Tuning a minibinder against a PAAR domain protein

The target is a PAAR domain-containing protein from Burkholderiaceae, and the sequence used here may cover just one domain of it. The site is made mostly of loops and strands, mixing hydrophobic side chains with polar groups and exposed backbone.

Target sequence: MRRFYLKVGDKSSTGGTIIGAIPSCIHHGTPLTFLGAQVVCSACGSTGRIVPKGPRWPDNMMGKEAALDGDLCACNCYPHPVMLASQSTMSQRFESHHLTDRASLATALR

The starting minibinder, 78 residues long: QKKLPKLKAAGKYLSPEELVKALGINPDDIEPDDEIDYDEMFDENEVSPPYANIYQFQLMMYFNQIKEEKRERKLLQQ

Backbone model:
Amino acid sequence: MRRFYLKVGDKSSTGGTIIGAIPSCIHHGTPLTFLGAQVVCSACGSTGRIVPKGPRWPDNMMGKEAALDGDLCACNCYPHPVMLASQSTMSQRFESHHLTDRASLATALR
Amino acid sequence: QKKLPKLKAAGKYLSPEELVKALGINPDDIEPDDEIDYDEMFDENEVSPPYANIYQFQLMMYFNQIKEEKRERKLLQQ
């Protein structure tokens, strides 16, 4: 299973737009984004932040962790919108047994 | 869209220069408009270990530096 990295300008399921960037991590001319980055959510009129959901391998880019498709936008929308990736050339990959034991995966990588 | 050769798993972290050598890539072949498929660096059926993500980011930053240097050279030649 693949989870694709999110970039500046990527949309939430309610049309919110990511504005936070990792400046040095340019993917085909557009920066990658990070967990906690701001999302302008026009649907509810609030500014949300990307929060993690689902399995991930840890990374550290300039003190930030990259955000992945399927992460949530913590804005005033209920339920929280899902973040959608615009690209398919850079991802994290998981086996099915990694998906059933998220706590063990995180502990094993520390 | 330009694809990278597949990288075999290493027993240690590699520098960007070591990764490029291991992949058999000539930096002179990287052009500013190239769209590189970073997922193609690994066997399609293998899990992405933490080192693989580090290598993808290191290569992305290294190739972006090469692209910027080539753009700058072209501007100075105008």
């Amino acid at each position: 299973m693949r989870r694709f990295y999110l970039k500046v300008g990527d949309k939430s399921s309610t049309g919110g737009t990511i504005i936070g960037a990792i400046p040095s991590c340019i993917h085909h001319g557009t920066p990658l984004t990070f967990l906690g980055a701001q999302v302008v959510c026009s649907a509810c009129g609030s500014t949300g932040r990307i929060v993690p959901k689902g399995p991930r391998w840890p990374d550290n880019m300039m003190g930030k962790e990259a955000a992945l498709d399927g992460d949530l936008c913590a804005c005033n929308c209920y339920p929280h919108p899902v973040m959608l990736a615009s690209q398919s050339t850079m991802s994290q990959r998981f086996e099915s047994h990694h998906l059933t034991d998220r706590a063990s995966l995180a502990t094993a990588l520390r | 869209q330009k694809k990278l050769p597949k990288l075999k798993a290493a027993g240690k972290y590699l520098s960007p220069e070591e990764l490029v050598k291991a992949l058999g890539i000539n930096p002179d072949d990287i052009e500013p408009d190239d769209e590189i498929d970073y997922d193609e660096m690994f066997d399609e059926n293998e899990v992405s270990p933490p080192y693989a993500n580090i290598y993808q980011f290191q290569l992305m930053m290294y190739f972006n530096q090469i692209k910027e240097e080539k753009r700058e050279r072209k501007l100075l030649q105008q």

Every structure and binding effect described here is predicted by computation rather than measured. The binder meets the site with a loop and its second helix. In each round, a script makes one substitution in the parent sequence, meaning the best binder so far.

1. Q: Binder Asn53, in the second helix, rests against target Gln92. Would you expect N53D to destabilise the complex? A: Yes, the complex is likely destabilised, and Asn53 stays. The variant has no reliable pose to inspect, but since the shape hardly changes, the new negative charge or lost hydrogen-bond donor may be responsible.

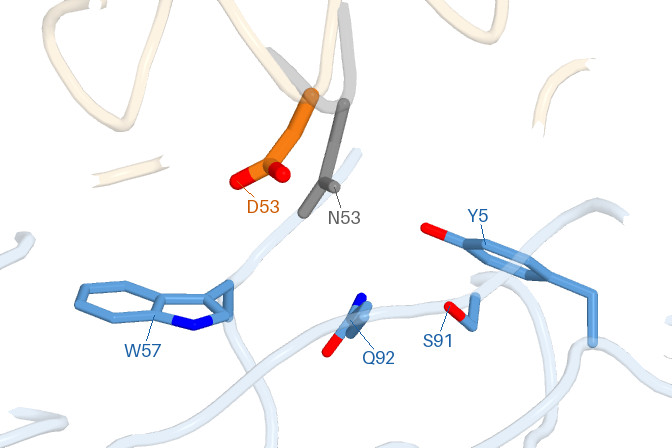
N53D laid onto the parent's pose, with the old side chain gray, the new one orange, and target Tyr5, Trp57, Ser91 and Gln92 blue. Each close-up shows one of several predicted models, with close polar atoms joined by dashes; some don't hold up in repeat predictions, and the text doesn't count them.

2. Q: One helical turn along, binder Gln56 touches target Met90. What is your best estimate: does Q56W strengthen, weaken or preserve binding? A: Weakens it greatly, by this estimate, so the substitution is dropped. The binder cannot be placed with confidence, perhaps because tryptophan is too bulky for the space between helix and target.

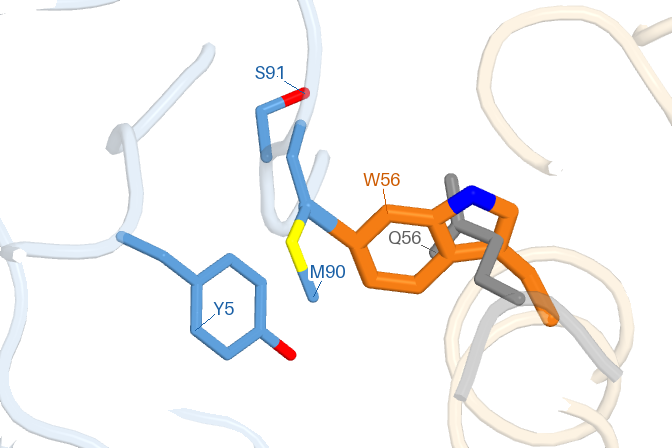
Q56W with target Tyr5, Met90 and Ser91.

3. Q: Binder Ser48, in the loop just before the helix, has no lasting target contact. Does S48N bring about stronger binding than the parent sequence has? A: No, predicted binding roughly matches, and Ser48 stays. Asparagine finds no steady partner either. The pose shifts, bringing binder Pro16 onto target Met61 and binder Ile54 onto target Trp57, while binder Met60 leaves target Ile26. Such gains and losses may cancel.

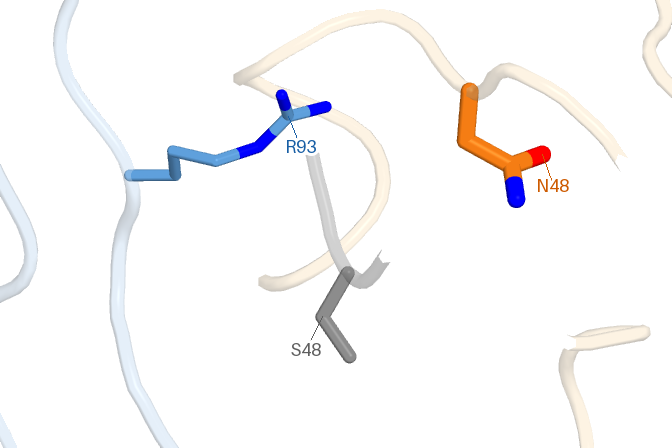
S48N near target Arg93, with the old binder laid onto the new pose.

4. Q: Binder Gln58 sits in the helix without a steady hold on the target. Would Q58N be expected to raise or lower binding? A: Raise it, most likely, and Q58N enters the parent sequence. The shorter amide also stays clear of the target. Next door, binder Phe57 gains target Cys25 and gives up target Tyr5, Leu32 and Asp59. The effect seems indirect, and the contacts do not readily explain it.

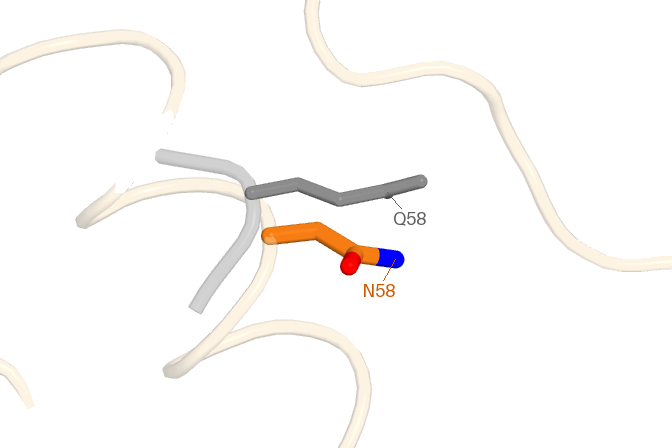
Q58N, with no target residue close enough to draw.

5. Q: Binder Ile54, also in the helix, only grazes target Leu109. How should I54K rank against the parent sequence? A: About level in predicted binding, so it is not kept. Lysine makes no persistent target contact, suggesting that the isoleucine's light touch contributes little.

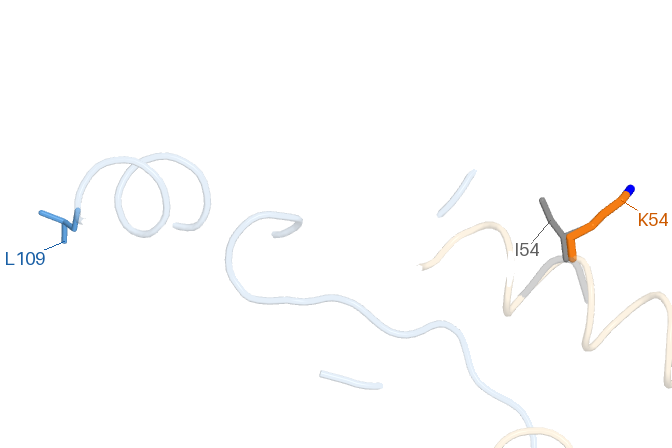
I54K with target Leu109.

6. Q: In the binder's loop, Glu35 lies against target His28. What happens when the binder carries E35P? A: Binding probably deteriorates sharply, and Glu35 stays. No trustworthy pose emerges. Proline restricts the backbone, which could disturb both this contact and the neighbouring backbone hydrogen bond from binder Ile36 to the same histidine.

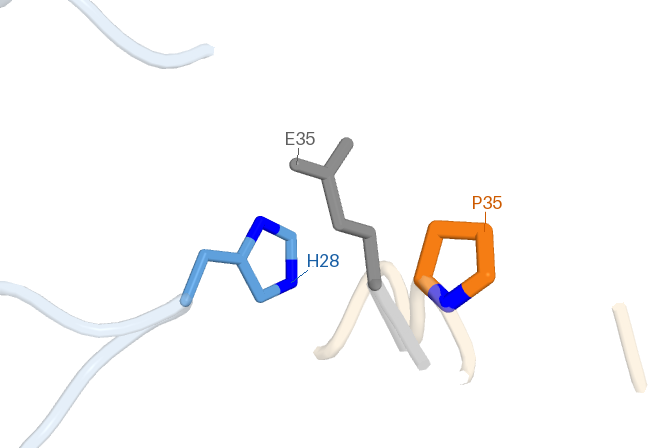
E35P laid onto the parent's pose, beside target His28.

7. Q: Binder Tyr38, in the same loop, nestles against target His27 and Met90, and its backbone hydrogen-bonds to that of target Thr89. Would you expect Y38Q to destabilise the complex? A: Yes, it is likely destabilised severely, so Tyr38 remains. The variant's placement is uncertain. Glutamine could offer the same backbone bond, which points to the missing aromatic ring as the likely cause.

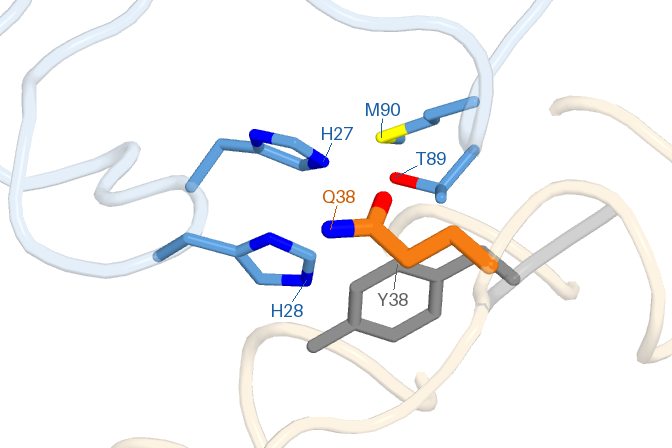
Y38Q laid onto the parent's pose, with target His27, His28, Thr89 and Met90.

8. Q: Binder loop residue Asp37 leans on target Thr89. By your best estimate, does D37L strengthen, weaken or preserve binding? A: Weakens it greatly, by this estimate, and it is discarded. There is no dependable pose, and one modest contact hardly explains so large a loss. Aspartate may support the loop's shape in a way that hydrophobic leucine cannot.

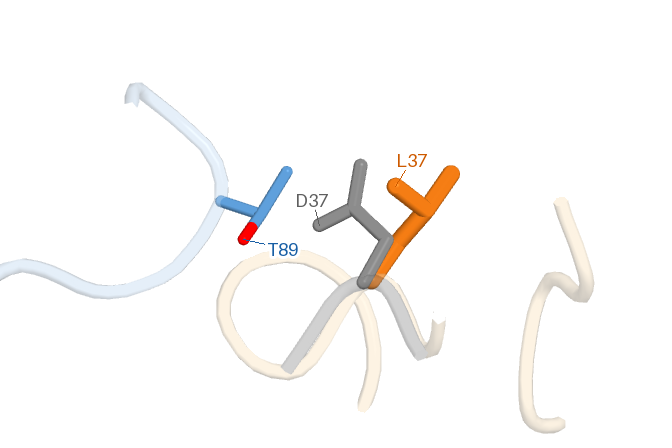
D37L beside target Thr89.

9. Q: From the helix, binder Met60 reaches a largely hydrophobic patch of target Cys25, Ile26, His27, Leu32 and Met90. Does M60Y bring about stronger binding? A: No, modelled binding is about the same, so Met60 stays. Tyrosine covers the patch except for His27 and hydrogen-bonds to the backbone of target Ile26. Elsewhere, binder Phe42 and Asn53 gain hydrogen bonds with target Arg93, while binder Tyr38 loses target His27. The ring seems an adequate stand-in for methionine's nonpolar surface.

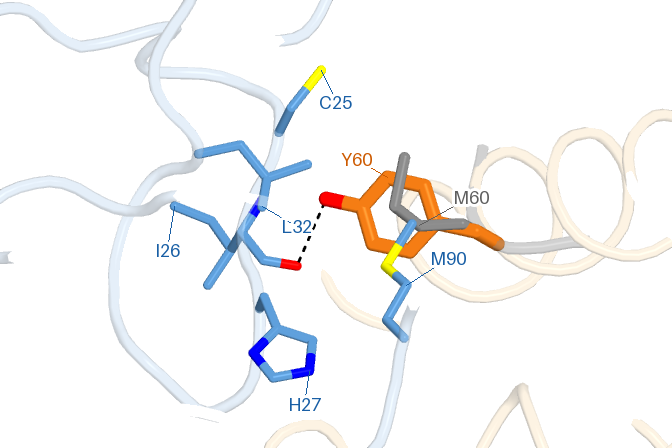
M60Y with target Cys25, Ile26, His27, Leu32 and Met90, the old binder laid onto the new pose.

10. Q: With binder Met60 still on that patch, would M60R be expected to raise or lower binding relative to the parent sequence? A: Lower it, most likely by a wide margin, and methionine is retained. The variant settles into no convincing pose. Arginine has the reach, but burying its charge among hydrophobic groups is probably costly.

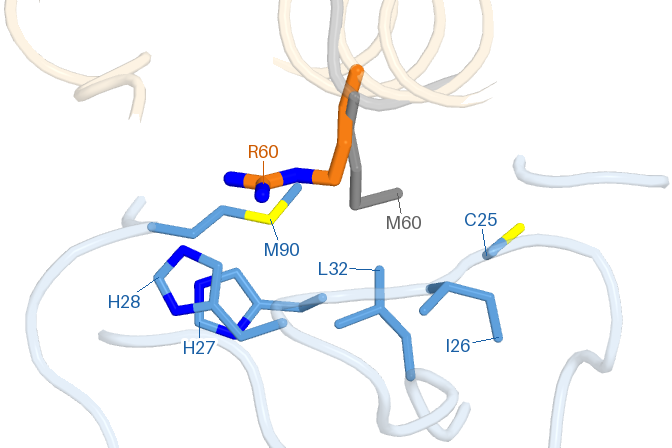
M60R among target Cys25, Ile26, His27, His28, Leu32 and Met90.

11. Q: Binder loop residue Asp39 lies along target Thr89, Met90 and Ser91, hydrogen-bonding to Ser91 and, through its own backbone, to target Thr89 and Arg93. How should D39T rank against the parent sequence? A: Roughly level in computed binding, so Asp39 stays. Threonine keeps the Thr89 backbone pairing and touches Met90, but loses Ser91 and Arg93. New hydrogen bonds may compensate, one from its backbone to target Arg2 and another from binder Gln56 to the backbone of target Ser91.

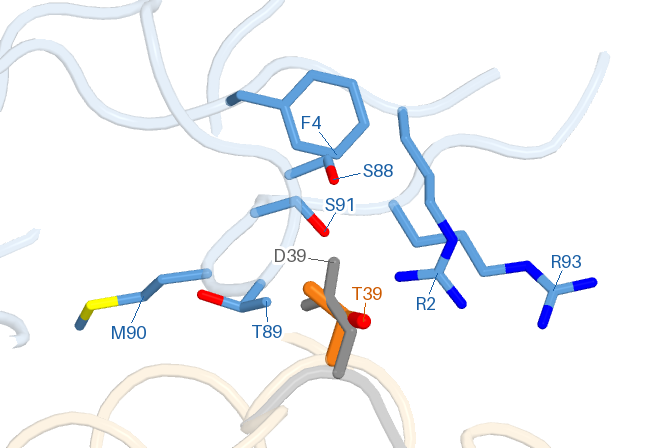
D39T with target Arg2, Thr89, Met90, Ser91 and Arg93.

12. Q: Binder Tyr51, early in the helix, just brushes target Arg110. What happens to binding with Y51F? A: It probably stays level, and the parent sequence is unchanged. Phenylalanine has no steady target contact, so the hydroxyl appears dispensable.

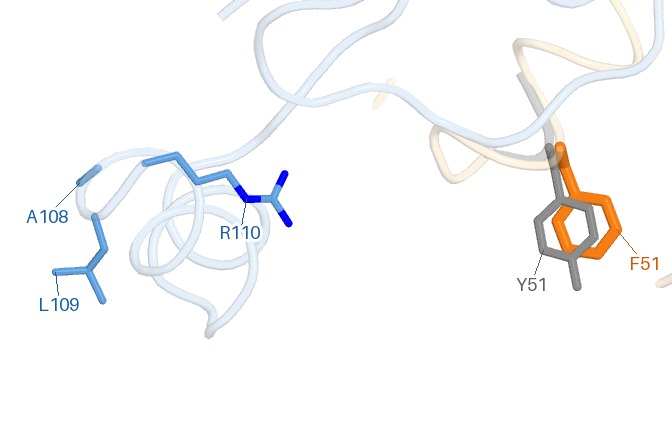
Y51F near target Ala108, Leu109 and Arg110.

13. Q: Binder Ile36 uses its loop backbone to hydrogen-bond to target His28. Would you expect I36V to destabilise the complex? A: No, stability likely stays about the same, and Ile36 is kept. Valine makes the same bond, presumably because a slightly shorter side chain leaves the backbone in place.

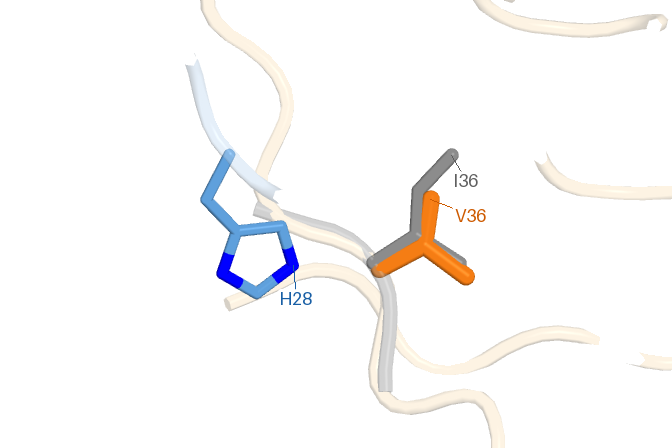
I36V beside target His28.

14. Q: Binder Ala52, in the helix, makes no consistent target contact. What is your best estimate: does A52I strengthen, weaken or preserve binding? A: Strengthens it greatly, by this estimate, and A52I joins Q58N in the parent sequence. Isoleucine reaches target Arg93, which also gains a hydrogen bond to the backbone of binder Phe42. The larger nonpolar group may brace the flexible arginine where the loop can engage it.

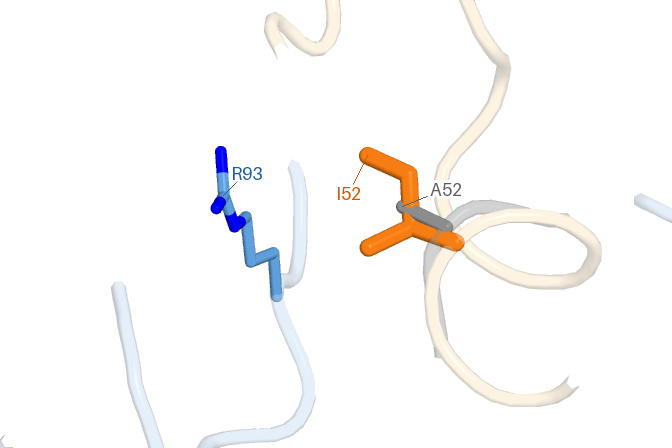
A52I with target Arg93.

15. Q: Near the start of the helix, binder Pro50 touches target Trp57 and Leu109. Does P50D bring about stronger binding? A: Yes, stronger binding is predicted, and P50D is carried forward. Aspartate keeps only the Trp57 contact, but binder Glu44 gains a salt bridge with target Arg2, and binder Asn53 a hydrogen bond to target Tyr5. Aspartate generally suits a helix's first turn, and it may allow a small adjustment that favors these polar links.

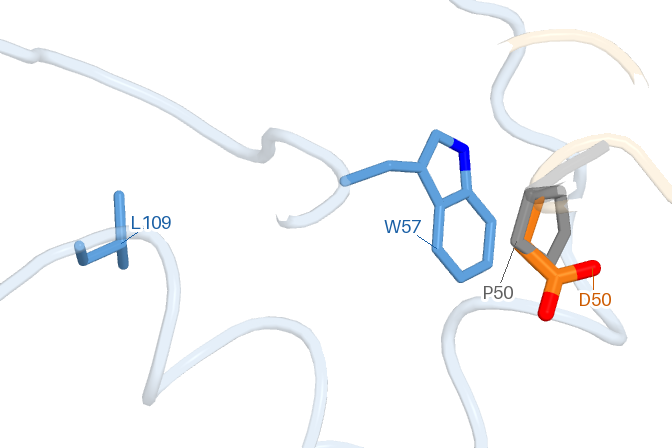
P50D with target Trp57 and Leu109.

16. Q: Binder Asp39 now forms salt bridges with target Arg2 and Arg93, alongside its contacts with target Thr89, Met90 and Ser91. Would D39F be expected to raise or lower binding? A: Lower it, most likely by a lot, so Asp39 remains. Phenylalanine keeps the Thr89 backbone pairing and lies against Arg2, Ser91 and Arg93, but forms no polar bonds with them. Binder Glu44 also loses its bridge to target Arg2, and binder Phe42 its bond to target Arg93. A bulky nonpolar ring apparently disrupts a polar network that earlier accommodated the small threonine.

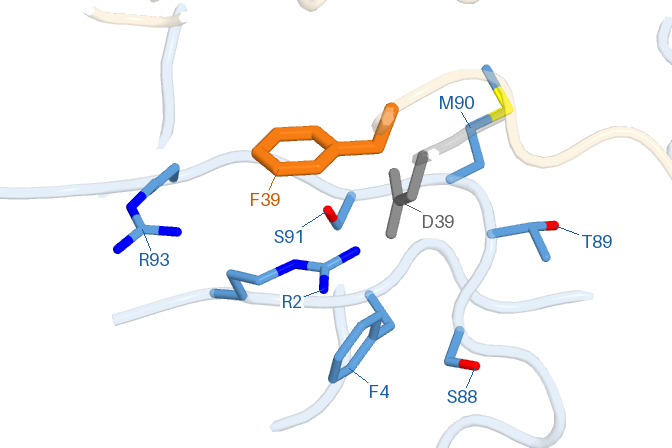
D39F with target Arg2, Thr89, Met90, Ser91 and Arg93.

17. Q: Binder Met60 currently sits against target Cys25, Ile26, Leu32 and Met90. How should M60Q rank against the parent sequence? A: Far below it in predicted binding, and Met60 stays. No reliable pose is found. Glutamine is close to methionine in size, so polarity is the likely problem, consistent with arginine faring badly and tyrosine being tolerated.

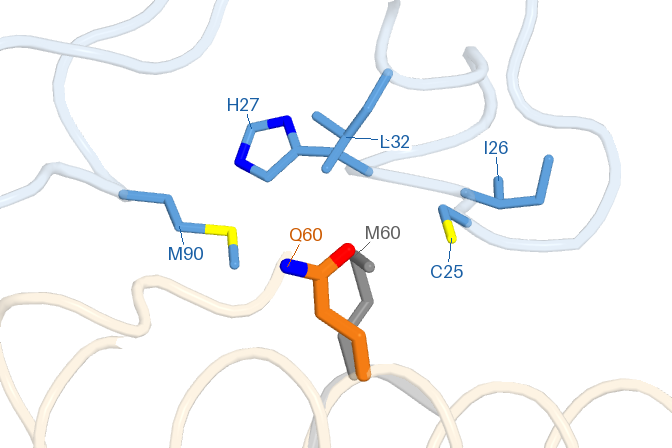
M60Q laid onto the parent's pose, with target Cys25, Ile26, His27, Leu32 and Met90.

The best design overall comes from round 15 and carries P50D, A52I and Q58N. It is predicted to bind far better than the starting binder, and its interface is modelled with confidence.

Final sequence: QKKLPKLKAAGKYLSPEELVKALGINPDDIEPDDEIDYDEMFDENEVSPDYINIYQFNLMMYFNQIKEEKRERKLLQQ

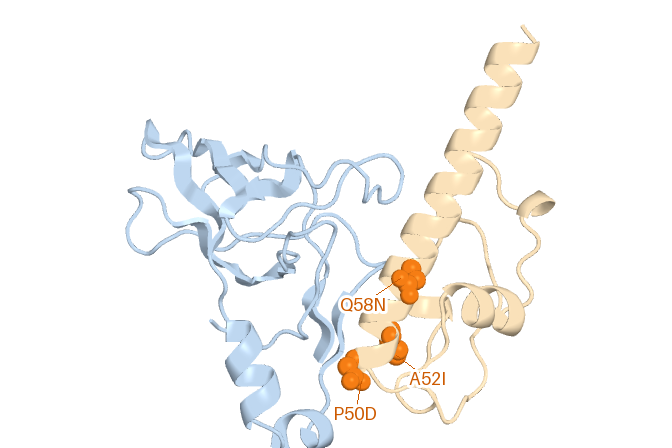
The final complex, with the target pale blue, the binder pale orange and the side chains changed by P50D, A52I and Q58N as orange spheres.

So what does this target want? The predictions favor a binder loop that hydrogen-bonds through its backbone to target His28 and Thr89, with Glu35, Asp37 and the aromatic Tyr38 retained. Binder position 39 suits a small polar side chain, and aspartate there joins binder Glu44 in pairing with target Arg2 and Arg93.

On the binder's helix, they favor a largely nonpolar residue at 60, methionine or tyrosine, over target Cys25, Ile26, Leu32 and Met90, with neutral amides at 53 and 56. Isoleucine at 52, against target Arg93, gives the largest predicted gain, while binder Asp50 and Asn58 seem to help indirectly. Binder positions 36, 48, 51 and 54 each tolerate the one substitution tried.

The changes to avoid in the binder, by these predictions, are proline at 35, leucine at 37, glutamine at 38, aspartate at 53, bulky rings at 39 or 56, and charged or strongly polar side chains at 60.